# Mutating a nanobody against a nuclear transport factor 2 family protein

The starting design is a nanobody (VHH) that sits against a nuclear transport factor 2 family protein from Paracoccaceae. All structures here are modeled, so every effect on binding is a prediction rather than a measurement.

Target sequence: MECGEAMPEAFSEDVTWEQPATQPLSGKNALLEHLGSRPKPASITVLHAISHGKVGAANGEVTLAIGQTRRFCHVFEFTNTKANCISVIKSYS

Starting nanobody: QLQLVESGGGLVQAGGSMRLSCAASRNIFLYSMGWHRQAPGKQRELVAKIIIEFVMYADSVKGRFTISRDNTKNTVYLQMNSLKVEDTAVYYCAAGPLTGYPPYWGQGTQVTVSS

Predicted complex (target, then binder):
């Protein structure tokens, strides 16, 4: 990070999140509210993460408090090639 | 408030691996957690950030470093593989709101990669 660039926002103001079988979320406030309402996982393990240009992907596992494991795979679009501000999330699980 | 303590740093040969841990004094689920590093004479830079299951990595570490979290232990990990001399820095754990500046920082742990 450059001197004077404090901490970039993790999500753009117009961020969108598309999930299977649900309505897309639009806007940073809607995204943050939805994230806060989700069940709290016991652990989150990222297995793979890659990016090139303004596009990235990550997969891994979430373990819930009752021991159930959920796999995830997200494709991200970033506002720039530094891959530090997410503008689109497309979830395939 | 929230206290963060890093551990796991030390000396390692180039090409080697190391895992850093960051223990938090309280529940970290709703926090954005991250690792930053500062090499001598350089600005502190973001290395990896995890927001629930969404992750971001600096270009210089992609494919080599992996961030993860265990909310039951209030701990965040940074697995560092294929280490290079340029990875030498003090590594800091940081925590904050799901977006914005992290107000909470650890004291840092030194990582030194020798050629």
């Amino acid at each position: 990070m450059e001197c004077g660039e404090a901490m970039p926002e993790a999500f753009s103001e117009d961020v969108t999140w598309e999930q299977p079988a649900t309505q897309p979320l639009s806007g940073k406030n809607a995204l943050l509210e939805h994230l806060g309402s989700r069940p709290k996982p016991a652990s989150i393990t990222v297995l793979h993460a890659i990016s090139h240009g303004k596009v990235g992907a990550a997969n891994g596992e979430v373990t819930l408090a009752i021991g159930q494991t959920r796999r995830f795979c997200h494709v991200f679009e970033f506002t720039n090639t530094k891959a530090n501000c997410i503008s689109v999330i497309k979830s395939y699980s | 408030q929230l206290q963060l303590v890093e551990s796991g740093g030390g000396l390692v040969q180039a090409g080697g691996s190391m895992r850093l841990s960051c223990a938090a004094s309280r529940n970290i689920f709703l926090y954005s957690m991250g690792w930053h590093r500062q090499a001598p004479g350089k600005q502190r830079e973001l290395v990896a950030k995890i927001i629930i299951e969404f992750v971001m990595y600096a270009d210089s570490v992609k494919g080599r470093f992996t961030i993860s979290r265990d909310n039951t232990k209030n701990t965040v990990y940074l697995q560092m593989n294929s280490l290079k001399v340029e990875d030498t820095a003090v590594y800091y754990c940081a925590a904050g709101p799901l977006t914005g500046y992290p107000p909470y920082w650890g004291q840092g742990t030194q990582v030194t990669v020798s050629s």

Numbering is sequential along each chain, without an antibody scheme, and all mutations are in the nanobody.

In the nanobody's CDR2 loop, E53 forms salt bridges with target R38 and R70, while F54 sits among target F11, W17, L35, H74, F76 and I89. Framework residues R69, N71 and T72 make backbone hydrogen bonds to a target strand at A42 and I44. CDR1 rests on target K40 and P41, and CDR3 reaches target A6, M7 and L32.

## F29R and T99F

What happens when F29R is paired with T99F?

The pair is computed to be strongly unfavorable. F29 lies against target K40 and P41, while T99 only grazes target E9, K28 and L32. Arginine near that lysine may be repelled, but the mutant cannot be placed reliably, and either mutation could be responsible.

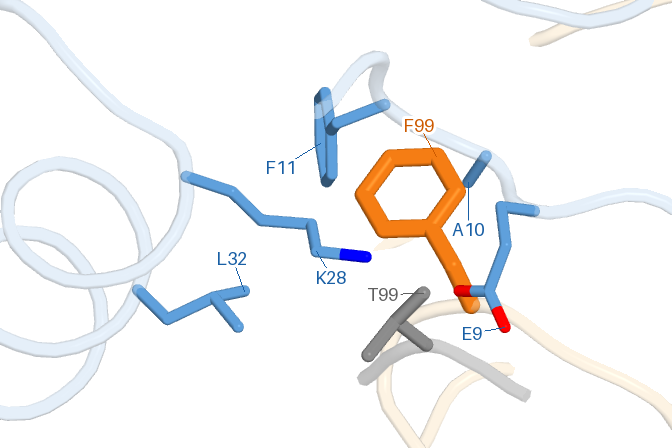
T99F overlaid on the earlier pose, with the old side chain gray, the new one orange, and target residues including E9, K28 and L32 blue. In every panel, a dashed line is a polar contact in that particular model; the text counts only contacts that most of the models share.

## E53L

How does E53L fare?

It is computed to be unfavorable. Besides its salt bridges, E53 hydrogen bonds to target H74 and packs against target I44, V62 and F72. The mutant's pose is uncertain, but leucine cannot supply the polar interactions, which probably explains the loss.

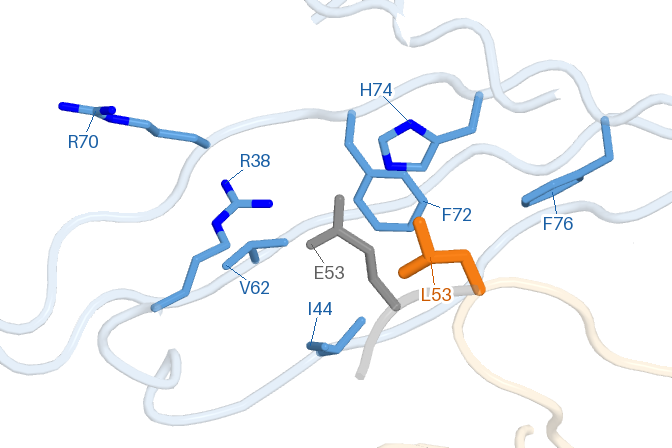
E53L beside target R38, R70 and H74.

## I52M and E53L

What if I52M accompanies E53L?

Together they are computed to be strongly unfavorable, and no dependable pose emerges. I52 normally rests on target L35 in a helix. The drop exceeds that for E53L alone, suggesting that flexible methionine adds a cost to the missing salt bridges.

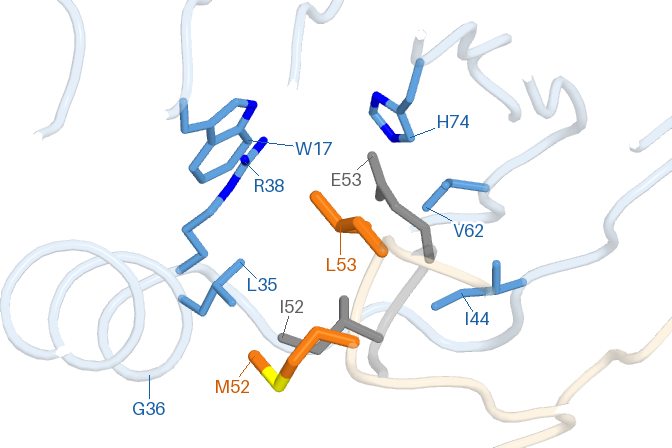
I52M and E53L near target L35, R38 and H74.

## F54Y and Y101R

What do F54Y and Y101R do together?

This design is computed to be unfavorable. F54Y brings a hydroxyl to a largely hydrophobic pocket, and Y101R puts a charge where a ring meets target A6 and M7. Either could disturb nonpolar packing, though the new contacts are unresolved.

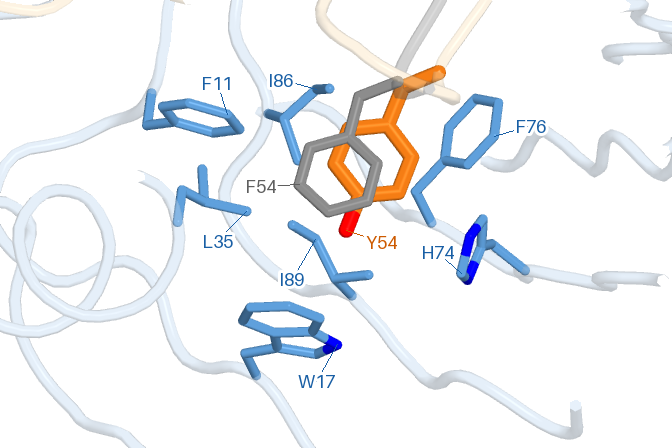
F54Y among target F11, W17, H74 and F76.

## F54R

How does the pocket respond to F54R?

The mutation is computed to be highly unfavorable. No trustworthy pose results, but the likely cost is trading a ring that fits against target F11, W17 and F76 for a charge that is hard to bury.

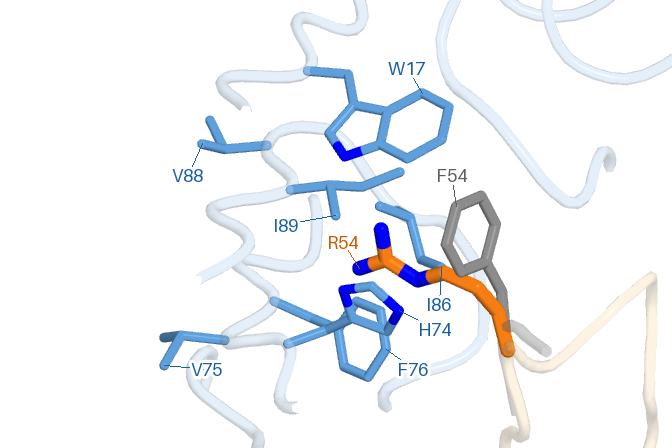
F54R overlaid on the earlier pose near target W17, F76 and I89.

## F54Y and G100Y

What about F54Y with G100Y?

The combination is computed to be unfavorable, with an uncertain pose. G100 only brushes target M7 and E9. Tyrosine there could restrict CDR3, or the added hydroxyl at nanobody position 54 could suit the pocket poorly.

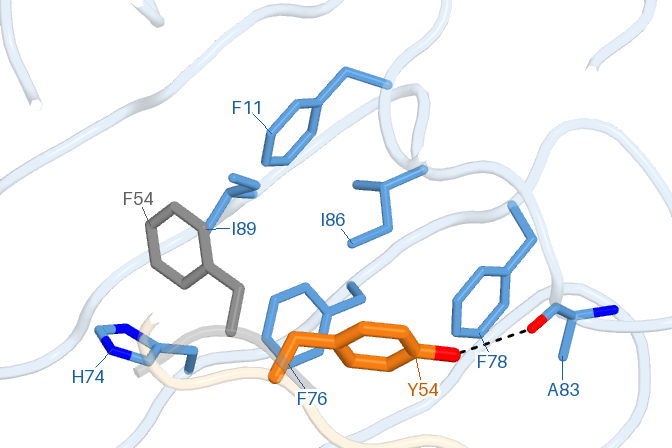
F54Y beside target F11, F76 and I86.

## M56V

Does M56V make a difference?

It is computed to be about neutral, so the start remains the running best. M56 touches target A10, N84 and I86, whereas valine keeps only I86. Methionine's extra reach apparently contributes little here.

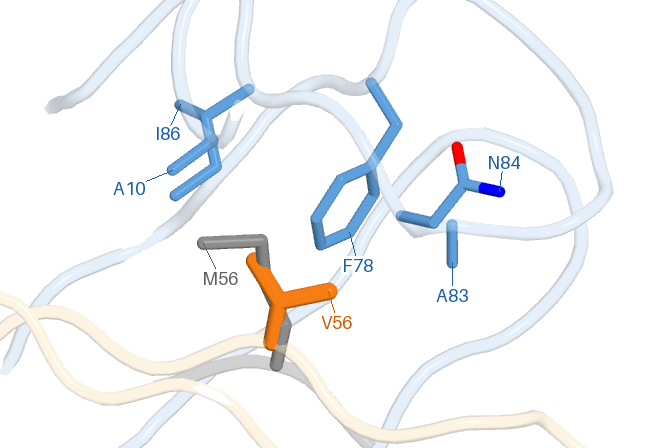
M56V near target A10, N84 and I86.

## M56Y

What does M56Y do at the same position?

Tyrosine is computed to be favorable, and M56Y is carried forward in the new running best. The ring leaves methionine's partners for target F78 and A83, so aromatic packing may be the benefit.

The pose also shifts. Nanobody S32 meets target P8, and nanobody S32 and K49 hydrogen bond to the backbone of target E9. Some packing is lost, including that of nanobody F54 on target L35.

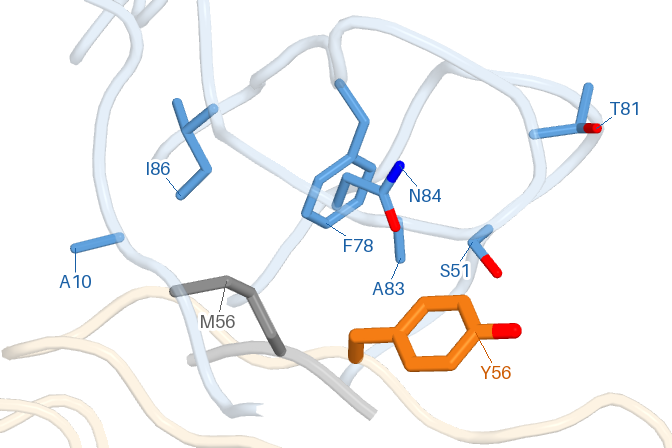
M56Y near target F78, A83 and I86.

## I50L and F54Y

How do I50L and F54Y affect this running best?

Their effect is computed to be strongly unfavorable, leaving no reliable pose. I50 scarcely reaches target V46, while F54 fills the aromatic pocket. A buried hydroxyl is again a plausible cost, although leucine could also alter the loop's shape.

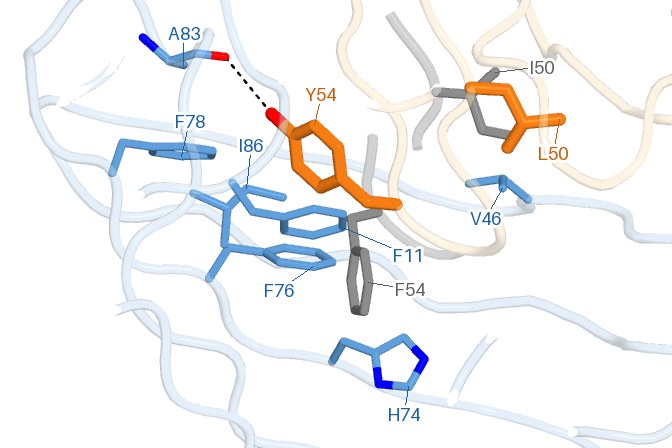
I50L and F54Y with target F11, V46 and F76.

## I52F

What comes of adding a ring with I52F?

The change is computed to be unfavorable. Phenylalanine still touches target L35, and some packing by nanobody E53 and F54 returns, but nanobody S32 and K49 lose their hydrogen bonds to target E9. The different shape may nudge the nanobody out of its seat.

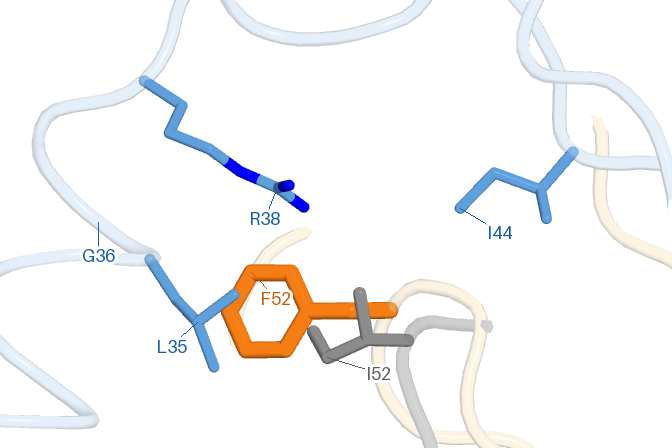
I52F beside target L35, G36 and R38.

## I51L and I52M

How do the conservative mutations I51L and I52M compare?

They are computed to be unfavorable. L51 keeps target A10 and F11 but loses I86, and M52 stays on target L35. Nanobody S32 and K49 lose hydrogen bonds to target E9 and A83, respectively. Side-chain shape seems to matter beyond hydrophobicity.

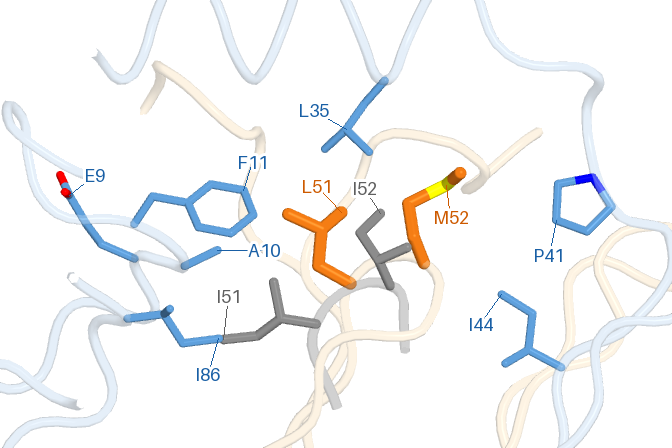
I51L and I52M with target A10, F11, L35 and I86.

## E53R

What follows from reversing a charge with E53R?

The reversal is computed to be strongly unfavorable. In the running best, E53 pairs with target R70 and hydrogen bonds to target H74. Arginine would probably be repelled there, although its placement is unresolved.

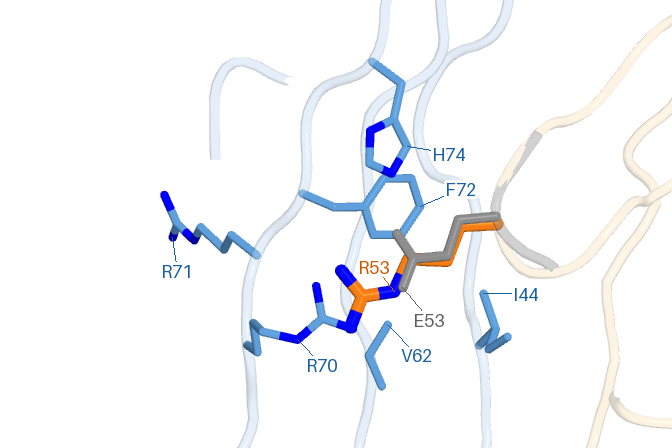
E53R overlaid on the earlier pose near target R70, F72 and H74.

## M33V and G96V

What happens with two valines, M33V and G96V?

This pair is computed to be favorable, and both join the running best. The old residues only skim target P8. V33 has no stable target contact, while V96 lies against target M7, plausibly adding hydrophobic burial.

Nanobody N27, N71 and A94 gain packing on target K40, A42 and M7, respectively, while the hydrogen bonds to target E9 disappear. Those bonds thus seem dispensable, and neither valine can take sole credit.

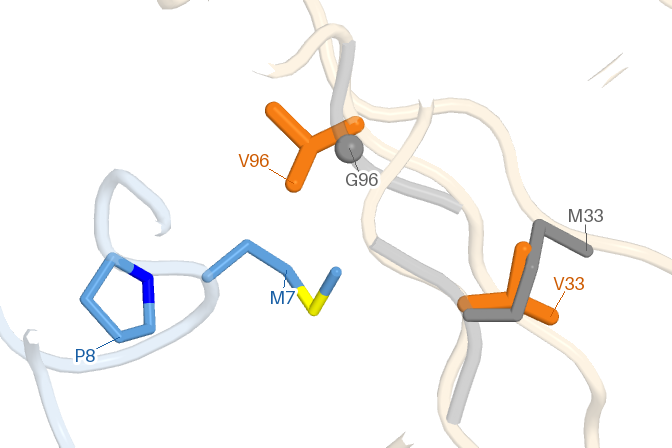
M33V and G96V near target M7 and P8.

## N27D and E53L

How does N27D combine with E53L?

The result is computed to be unfavorable. D27 gains a salt bridge with target K40. L53 packs against target I44, F72 and H74 but gives up the bridges to target R38 and R70 and the hydrogen bond to H74. The new charge pair apparently cannot replace these.

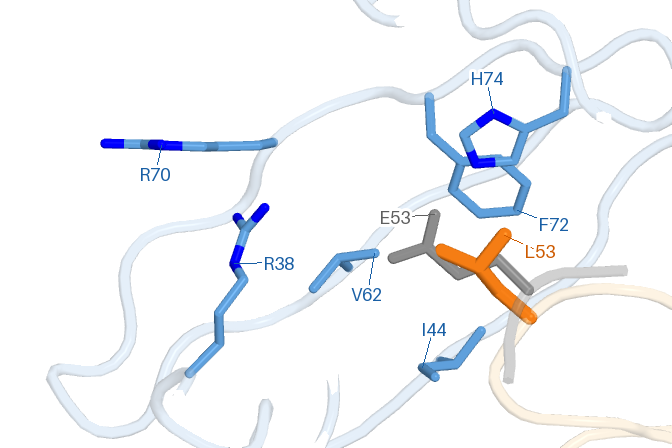
E53L among target R38, I44, R70 and F72.

## Y57F and A94W

What is the effect of Y57F with A94W?

It is computed to be strongly favorable, and both mutations are carried forward. F57 touches target A49 as tyrosine does. W94 loses alanine's contact with target M7 and finds no lasting replacement. Nanobody V96 also leaves M7, and nanobody T72 loses its backbone hydrogen bond to target A42. These contacts do not explain the gain.

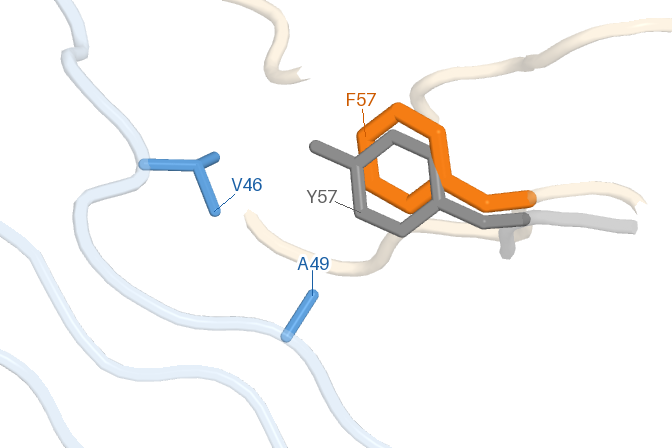
Y57F beside target V46 and A49.

## E53Y

How does a ring fare in E53Y?

Tyrosine here is computed to be unfavorable. It keeps the packing on target I44, V62 and F72 and adds W17 and H74, but loses glutamate's salt bridges and hydrogen bond. Charge pairing seems worth more than bulk at this site.

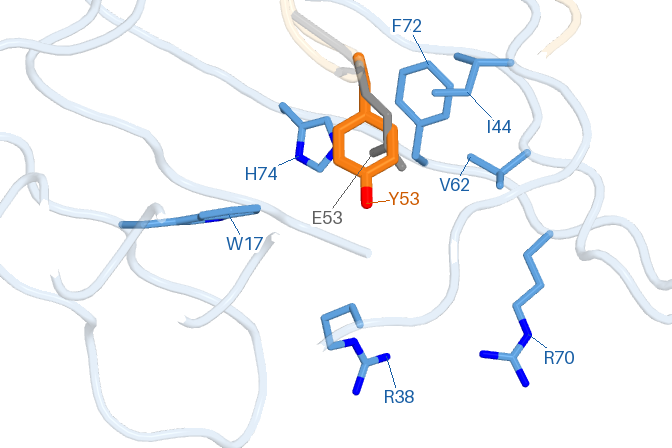
E53Y among target W17, R38, R70 and H74.

## Y56M and W94A

What if Y56M and W94A restore two starting residues?

The double reversion is computed to be unfavorable. M56 keeps tyrosine's contact with target F78 and adds A83, while neither W94 nor A94 steadily touches the target. The contacts leave the decline unexplained.

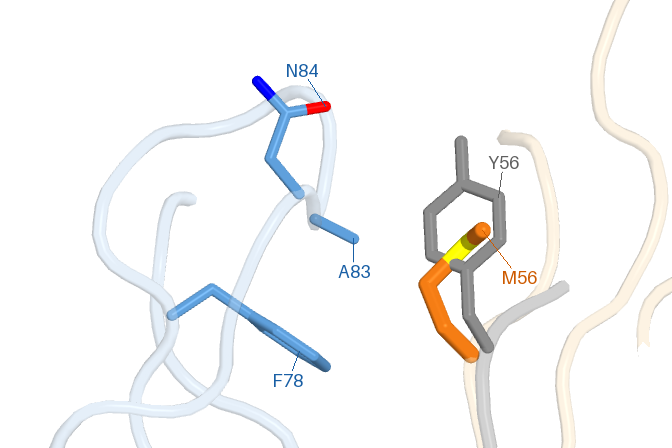
Y56M near target F78, A83 and N84.

## K49F and I51L

Where do K49F and I51L lead?

This design is computed to be unfavorable. K49 hardly touches target N84, whereas F49 meets target P8, and L51 retains target A10 and F11. Nanobody W94 and L98 gain packing too, so the contacts offer no clear cause.

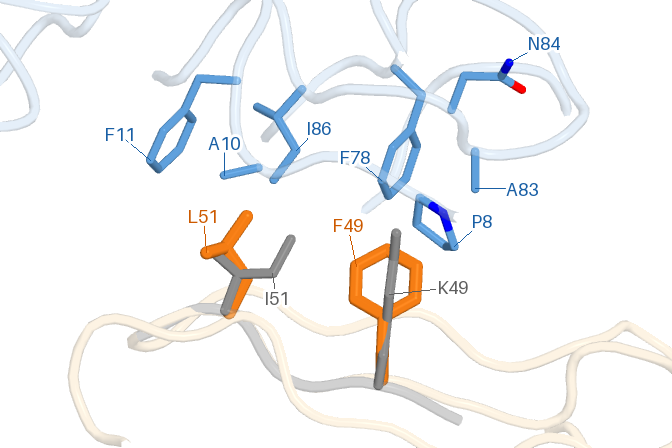
K49F and I51L with target P8, A10, F11 and N84.

## L30N and F57Y

How does L30N fare alongside F57Y?

The two are computed to be strongly unfavorable. L30 rests on target L35, but N30 has no persistent partner. Y57 stays on target A49, and nanobody V55 and V96 gain some packing. Losing leucine's hydrophobic contact may hurt, as may restoring the hydroxyl, but the effects cannot be separated.

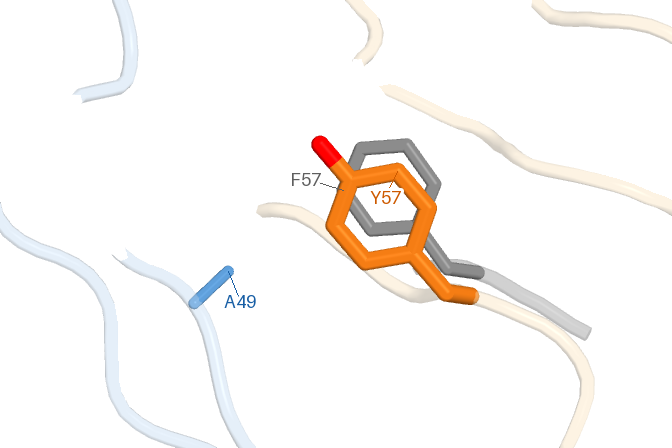
F57Y beside target A49.

## M33V, M56Y, Y57F, A94W and G96V together

The best design overall carries these five mutations. It is computed to be far more favorable than the start, with a confidently modeled interface.

Final nanobody: QLQLVESGGGLVQAGGSMRLSCAASRNIFLYSVGWHRQAPGKQRELVAKIIIEFVYFADSVKGRFTISRDNTKNTVYLQMNSLKVEDTAVYYCWAVPLTGYPPYWGQGTQVTVSS

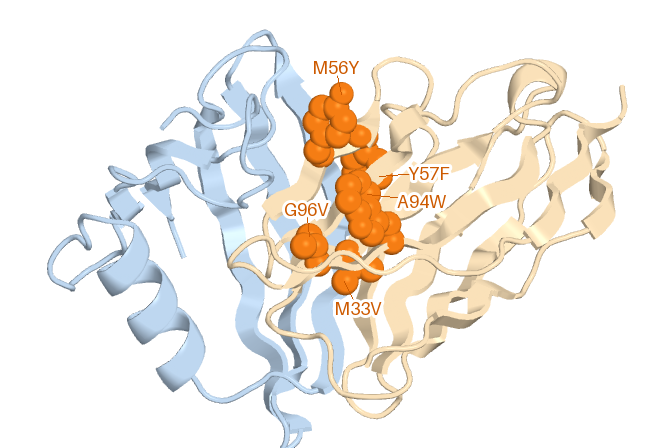
The final complex, with the target pale blue, the nanobody pale orange, and side chains that differ from the start as orange spheres.

What does this target want from a binder?

The predictions favor a CDR2 anchored by glutamate at 53, facing target R38, R70 and H74, and phenylalanine at 54, in the pocket lined by target F11, W17 and F76. Around these they favor isoleucines at 51 and 52 and tyrosine at 56, against target F78. The best design also keeps F29 and L30 on the target and pairs its framework backbone with target A42, I44 and V46. Nanobody V33 with V96, and F57 with W94, are supported only as pairs.

The predictions argue against removing or reversing the charge at nanobody position 53, placing arginine at 54, or placing phenylalanine at 52. Tyrosine at 54 and leucine at 51 also look risky, though neither is tested alone. Extra packing is not enough by itself: the predictions favor matching the target's charge and shape around CDR2.